Interviewer: What is the starting design, and how does it sit on its target?

The target is a 3'-5' exonuclease from Gammaproteobacteria: MIRFTPGSPEPGQAPPDWQGQLAQLAEHAQHPALQAFYQAGCPAADCALDDAPLIALDIETTGLNTRHDAIVSLGMVPFSLERIRCRDALYQVVKPTSELSDESITFHRITHSDIHQAPRVASVIETVLEALAGKLVVVHYQAIERGFLDQACRQALGEGLQFPVIDTMELEARLHRGDSEPNVFQRMFGKRKQSIRLADSRLRYNLPLYQAHHALTDAIATAELLQAQALTHYSPQVAVSRLWS

The starting minibinder has 94 residues: MSRYSDEQIRKLARAIIRRLEEKGFRIEDIGDIVLAIFKVLVENGFVDIRGAIELDRERKAIILLLDDRRLEIFYRVKDGVLYFPEKIRIRRLR

The predicted pose of the binder on its target:
Amino acid sequence: MIRFTPGSPEPGQAPPDWQGQLAQLAEHAQHPALQAFYQAGCPAADCALDDAPLIALDIETTGLNTRHDAIVSLGMVPFSLERIRCRDALYQVVKPTSELSDESITFHRITHSDIHQAPRVASVIETVLEALAGKLVVVHYQAIERGFLDQACRQALGEGLQFPVIDTMELEARLHRGDSEPNVFQRMFGKRKQSIRLADSRLRYNLPLYQAHHALTDAIATAELLQAQALTHYSPQVAVSRLWS
Amino acid sequence: MSRYSDEQIRKLARAIIRRLEEKGFRIEDIGDIVLAIFKVLVENGFVDIRGAIELDRERKAIILLLDDRRLEIFYRVKDGVLYFPEKIRIRRLR
Repeated sequence: MIRFTPGSPEPGQAPPDWQGQLAQLAEHAQHPALQAFYQAGCPAADCALDDAPLIALDIETTGLNTRHDAIVSLGMVPFSLERIRCRDALYQVVKPTSELSDESITFHRITHSDIHQAPRVASVIETVLEALAGKLVVVHYQAIERGFLDQACRQALGEGLQFPVIDTMELEARLHRGDSEPNVFQRMFGKRKQSIRLADSRLRYNLPLYQAHHALTDAIATAELLQAQALTHYSPQVAVSRLWS
Repeated sequence: MSRYSDEQIRKLARAIIRRLEEKGFRIEDIGDIVLAIFKVLVENGFVDIRGAIELDRERKAIILLLDDRRLEIFYRVKDGVLYFPEKIRIRRLR
């Protein structure tokens, strides 16, 4: 039997006070959709992971630069440690503000017809906020989801977005401290880097290989990875504040 | 207590089969197959699944874990393309 030496989640610093931060953001937000999002709040810091309303989020983009690259699709799936709630999942192709290359289209498995018929991100951002509201957002490599949603909100609503996340890549790195240098990891480009790390992490838990680079599939894959991490390395009763960023 | 009856699971399995045969996927298109299955789950509003969807190439089955049940949908390949003889097996998990 192979054992990992489980490190307790180390509190290097106090975890963020997301309930307090979201309350302050609600007081200062100007756009009604952001006010509603922040007013919905998040789970309490001591909420057990098993009791938290979770939603996995994956955003596929044309590249890593939030100012020059664009969202191409979003996938969101509510879940718990017991279930993936496929009924309430959302998948949305978005017409990007930048031009797509033929390479990008093939990579995302999206047709030209899908793109031409897709809404712009500005017309769907409020629906995205409603889906995320009140839940703890679970991602794999938070820089993409946070950065691109923040930019989309700035462009569409006039204000940026802040929200708590559980980052499955960060959790896996914590459990295998020293396995790879964070700076080298952070220098990998695009969604391809994210999917490779997601697939590697899934293999450690004997999860099957899914096709990368589809927002719905990757959101489900991220939810499944957290379920496996929780079963293997944490109690279902672990406080969400010990996991969130 | 099971969240799903055998009848509900068979109905889901038939919906999956119809979608996959309609599209005519090749066996090597695993990502497209899994995506199509997830779209059926979303569109029908009809699944809390446990864990991952598997494609077992040795037994030629698509496997879903549904609460306390294991759904196996058996397939065959003709000219590289999946088709389904509508053989479905439901087993209890423990």

Designer: All structures here are computed, and every binding outcome is a prediction rather than a measurement. The binder's second helix lays Val34, Leu35 and Phe38 against the target's Tyr210, His214 and Ile220, while its Asp32 forms a salt bridge with target Arg109. Alongside, binder Val47 and Ile49 make backbone hydrogen bonds with target Cys86 and Ile84.

Interviewer: Phe38, on that second helix, rests on target Ile220. What does F38R do?

Designer: The mutant is predicted to bind worse, and has no reliable pose. Arginine probably brings a charge into a hydrophobic patch that cannot compensate for it.

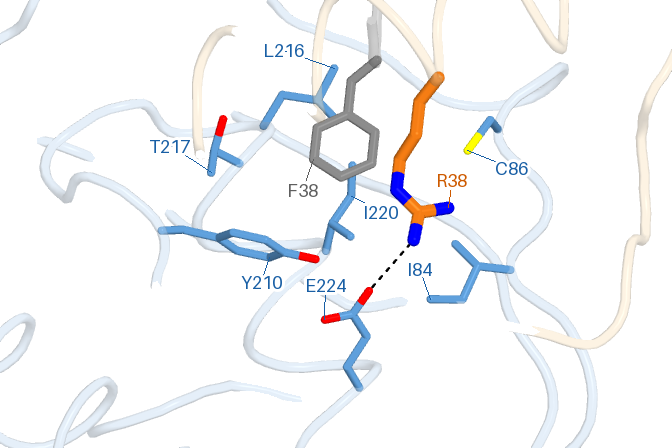
F38R near target Ile84 and Ile220, with the old side chain gray, the new one orange and target residues blue. Dashes in these pictures mark polar contacts in a single prediction; the text counts only contacts that most of the models share.

Interviewer: Ile49, in the first strand, touches target Ile84 and Cys86 besides pairing backbones. What about I49D?

Designer: Predicted affinity is lower, and the binder's placement becomes uncertain. Aspartate offers the same backbone groups, so the nonpolar side chain seems to matter too.

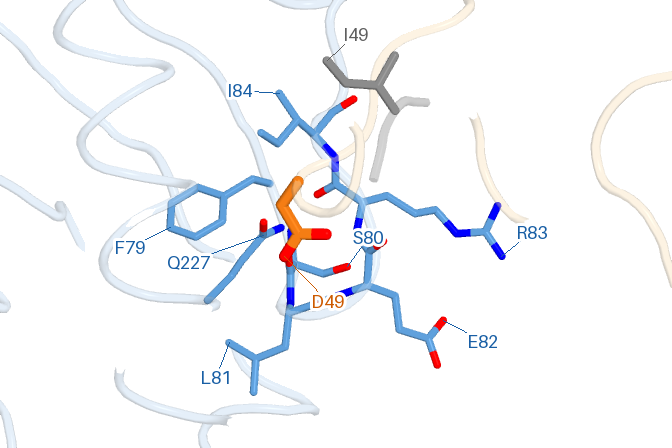
I49D, laid onto the earlier pose, beside target Arg83 and Ile84.

Interviewer: Gly31, in the second helix, grazes target Gln211. How does G31Q fare?

Designer: It comes out behind in the prediction. No dependable pose emerges, but there may be too little room for a side chain.

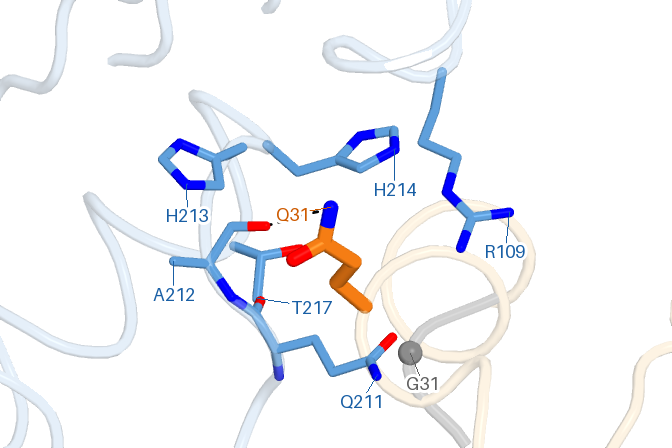
G31Q with target Gln211, His214 and Thr217.

Interviewer: Asp48, in the first strand, forms a salt bridge with target Arg83. What happens with D48E?

Designer: This mutant is predicted to bind more tightly and becomes the best design so far. Glu48 bridges to both Arg83 and Arg85 of the target, probably thanks to its longer reach. Binder Phe38 also gains contact with target Ile84 and Ala89, and Val47 adds a backbone hydrogen bond to target Arg87.

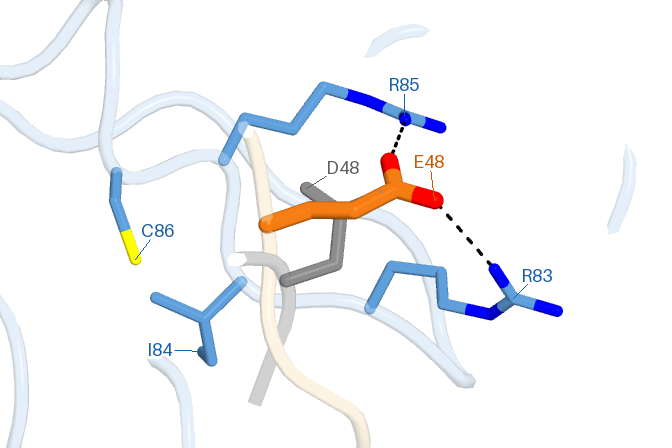
D48E with target Arg83 and Arg85.

Interviewer: With Glu48 carried forward, what about V34M, where the helix meets target Tyr210?

Designer: It is inferior by the score, with no trustworthy pose. Methionine may be too long for a space that suits compact valine.

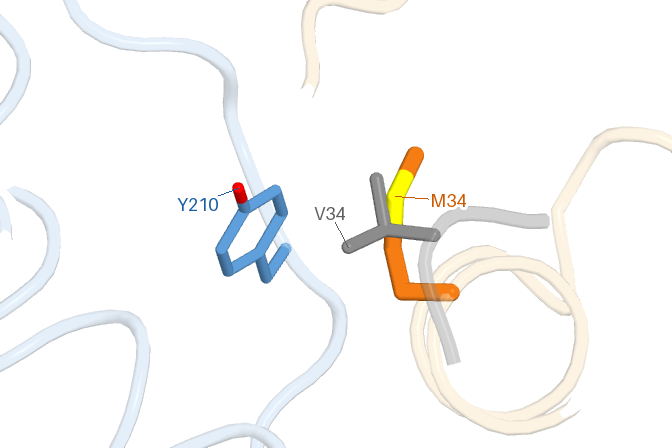
V34M beside target Tyr210.

Interviewer: Arg50, in the first strand, lies against target Arg83, another positive charge. And R50W?

Designer: The mutant is predicted to bind more weakly. Tryptophan still touches Arg83, but binder Arg3 now sits near that charge, so one repulsion may simply replace another.

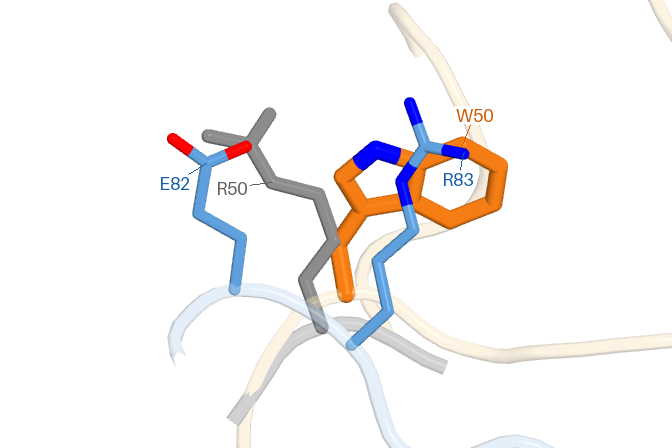
R50W with target Glu82 and Arg83.

Interviewer: Gly31 now brushes target Tyr210, Gln211 and Thr217. What does G31E give?

Designer: Predicted affinity is far lower, and no clear pose results. As with glutamine, crowding is plausible, perhaps compounded by burying a charge.

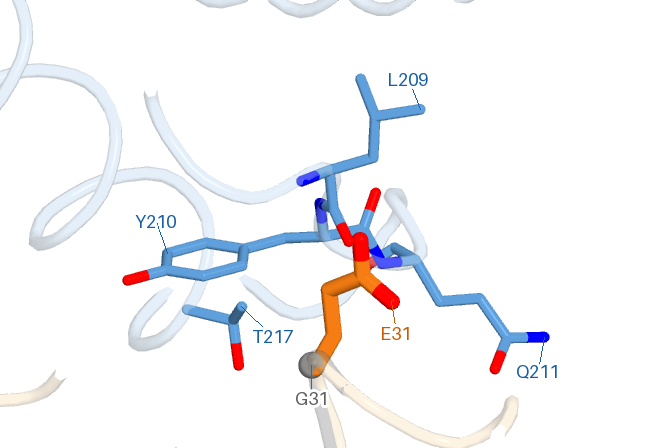
G31E, laid onto the earlier pose, near target Tyr210, Gln211 and Thr217.

Interviewer: Leu35, a helical turn along, contacts target His214 and Leu216. How about L35K?

Designer: It is predicted to bind far worse. The binder cannot be placed with confidence; presumably charged lysine is a poor partner for the target's leucine.

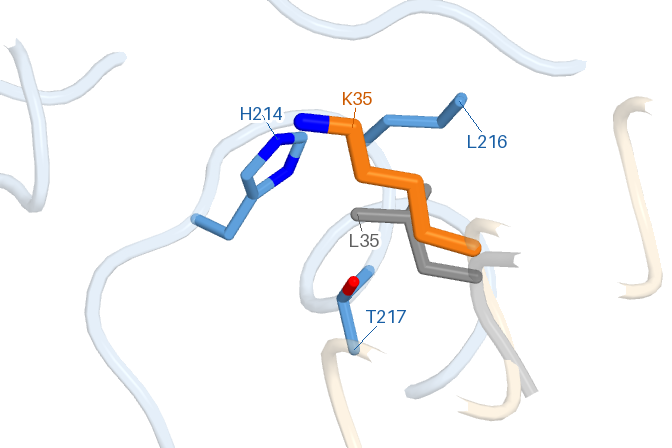
L35K with target His214 and Leu216.

Interviewer: Loop residue Val47 leans on target Arg87 and bonds to the backbone there and at Cys86. What does V47D do?

Designer: It comes out ahead in the prediction and joins Glu48 in the best design so far. Asp47 keeps those contacts and adds a salt bridge to Arg87, which likely outweighs Phe38 losing touch with target Ala89.

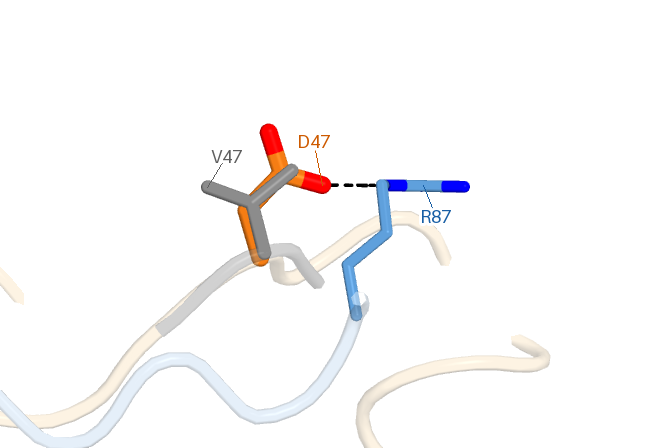
V47D beside target Arg87.

Interviewer: Glu28, in a loop, only skims target Gln211. What about E28Y?

Designer: Predicted affinity is about the same, so the mutation is not kept. Tyr28 finds no steady partner, suggesting a peripheral position, though binder Val34 gains contact with target Ile220.

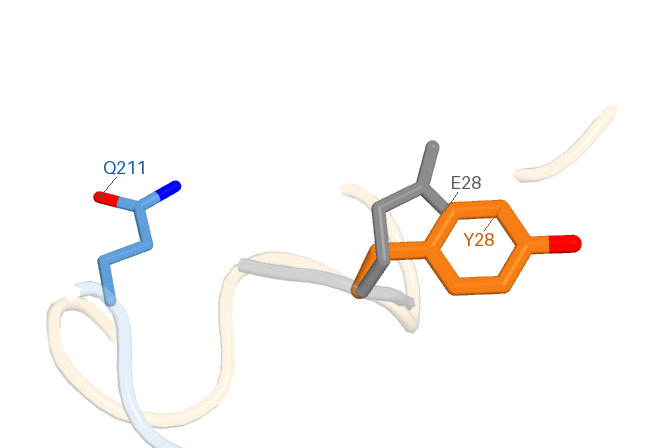
E28Y near target Gln211.

Interviewer: Gly31 at this point lightly touches target Tyr210 and Thr217. How does G31A do?

Designer: The mutant is inferior by the score. Ala31 meets target His214 and binder Glu54 reaches target Pro208, but Ile30 and Ile49 lose their packing on target Tyr210 and Ile84. Even a methyl group appears to shift the binder.

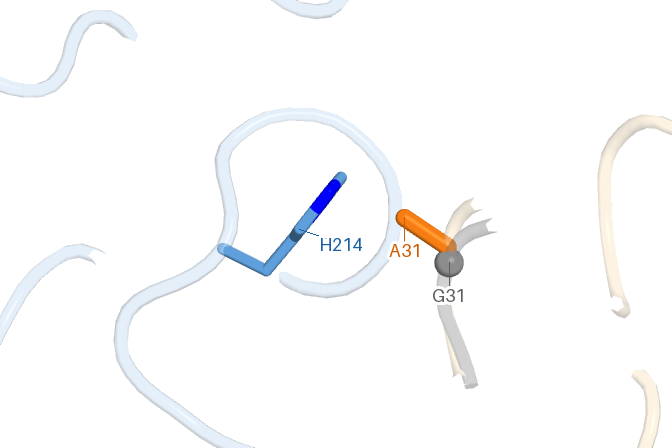
G31A near target His214, with the old binder laid onto the new pose.

Interviewer: Back at Val34, against target Tyr210, what does V34I change?

Designer: It is predicted to bind more weakly. Ile34 loses the tyrosine contact and only grazes target Ile220. Together with methionine, this suggests that larger side chains fit poorly here.

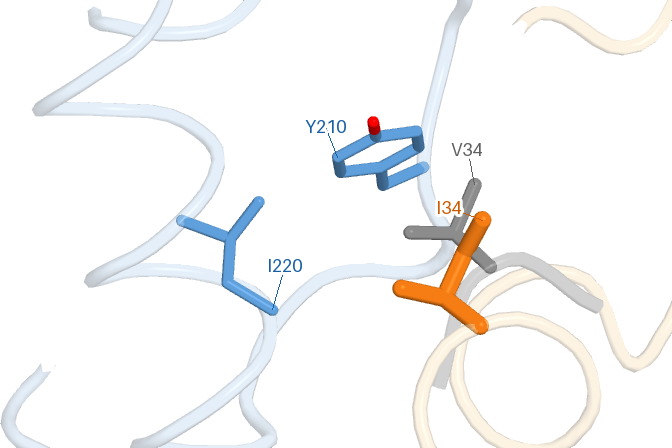
V34I with target Tyr210 and Ile220.

Interviewer: In the best design so far, Glu48 has its salt bridge with target Arg83. And E48Q?

Designer: That comes out behind in the prediction. Gln48 still touches Arg83 and hydrogen-bonds to target Arg85, but the salt bridge is gone and binder Arg3 approaches Arg83. Since the size hardly changes, the negative charge is probably what counts.

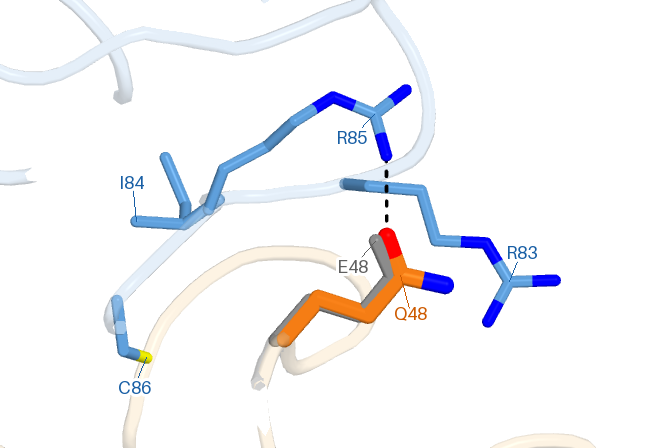
E48Q with target Arg83 and Arg85.

Interviewer: Ile30, in the second helix, sits against target Tyr210. What happens with I30F?

Designer: Predicted affinity is far higher, making this the best design so far. Phe30 contacts target Pro208 as well as Tyr210. Aromatic rings often pack well against proline and tyrosine, which may explain the gain.

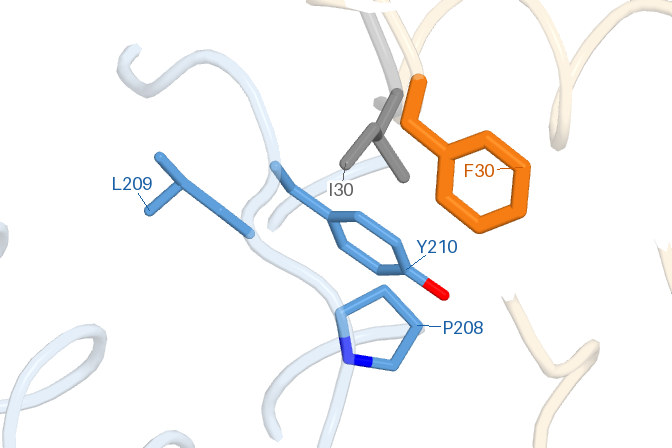
I30F with target Pro208 and Tyr210.

Interviewer: Next to Phe30, Gly31 brushes target Tyr210, Gln211 and Thr217. What does G31A do in this setting?

Designer: The mutant is predicted to bind far worse. Ala31 presses on Tyr210, while binder Asp32 loses its hydrogen bond and packing with target His108, and Gly51 loses its backbone bond to target Glu82. Added bulk again seems to disturb contacts elsewhere.

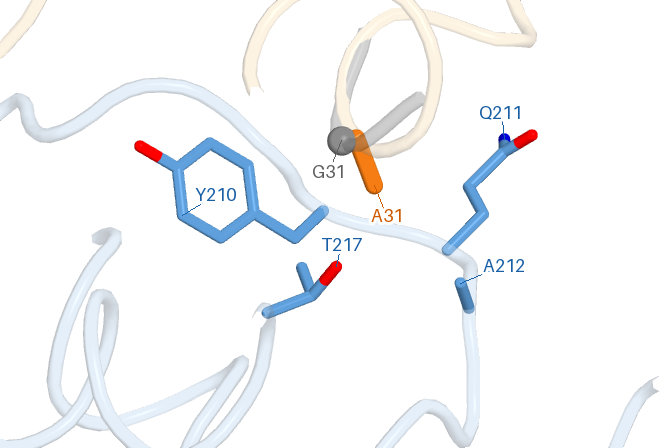
G31A with target Tyr210, Gln211 and Thr217.

Interviewer: What about G51L, at the loop glycine that bonds to target Glu82?

Designer: It falls far behind in the prediction. Leu51 loses that bond and merely skims target Cys86 and Glu224. Despite some new helix contacts, binder Phe30 leaves target Pro208 and Asp32 leaves target His108. Glycine may allow a loop shape that leucine cannot easily adopt.

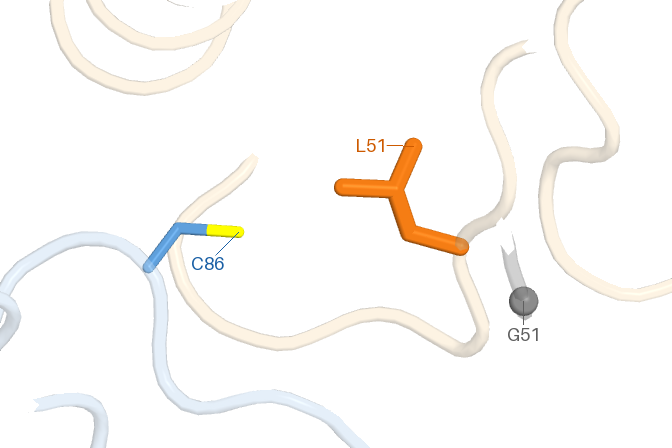
G51L near target Cys86, with the old binder laid onto the new pose.

Interviewer: Val42, in the second helix, nestles against target Cys86 and Arg87. How does V42R fare?

Designer: It is predicted to bind far more weakly. Arg42 trades that packing for a hydrogen bond to the Cys86 backbone, and Asp32 loses target His108. A long, positive side chain probably fits badly beside Arg87.

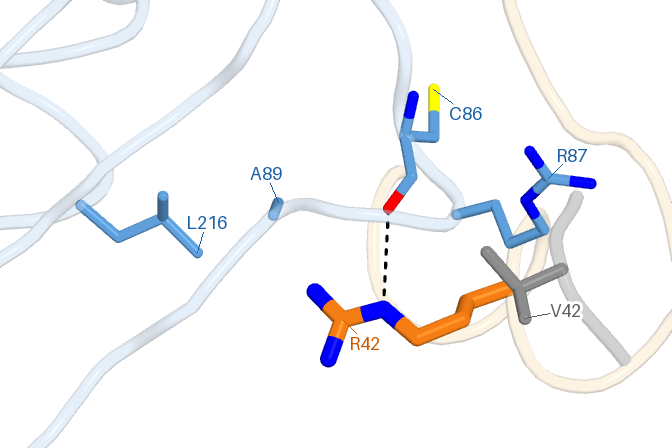
V42R with target Cys86 and Arg87.

Interviewer: Which design is best overall?

Designer: The one carrying I30F, V47D and D48E, which is predicted to bind far better than the start: MSRYSDEQIRKLARAIIRRLEEKGFRIEDFGDIVLAIFKVLVENGFDEIRGAIELDRERKAIILLLDDRRLEIFYRVKDGVLYFPEKIRIRRLR

Its modelled interface is confident, with the second helix against the target's Pro208 to Ile220 region and binder residues 47 to 51 running along target Glu82 to Arg87.

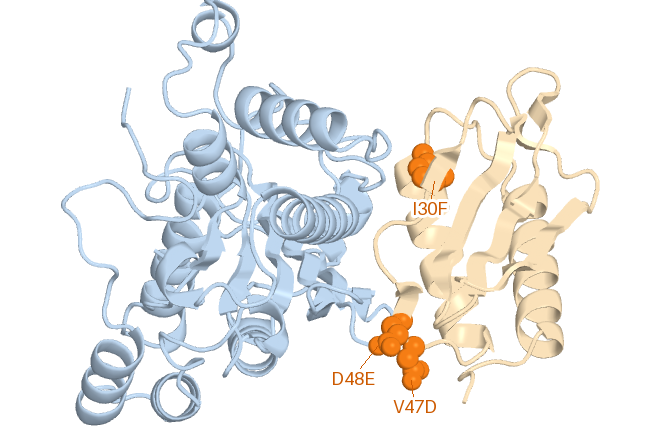
The final complex, target pale blue and binder pale orange, with side chains that differ from the start as orange spheres.

Interviewer: So what does this target want from a binder?

Designer: The predictions favor a closely fitted hydrophobic helix face: aromatic Phe30 on target Pro208 and Tyr210, compact Val34 on Tyr210, Leu35 on His214 and Leu216, Phe38 on Ile84, Cys86 and Ile220, and Leu41 and Val42 on Cys86. At the edge, binder Asp32 engages target His108 and Arg109.

Along the strand, they favor backbone pairing through binder positions 47, 49 and 51, a nonpolar Ile49, and acidic side chains facing the target's arginines: Asp47 for Arg87, and the longer Glu48 for Arg83 and Arg85. Binder Arg50, which ends up bridging to target Glu82, is preferred over tryptophan.

They disfavor charges at binder positions 35, 38, 42 and 49, extra bulk at 34, losing the charge at 48, and replacing the glycines at 31 and 51.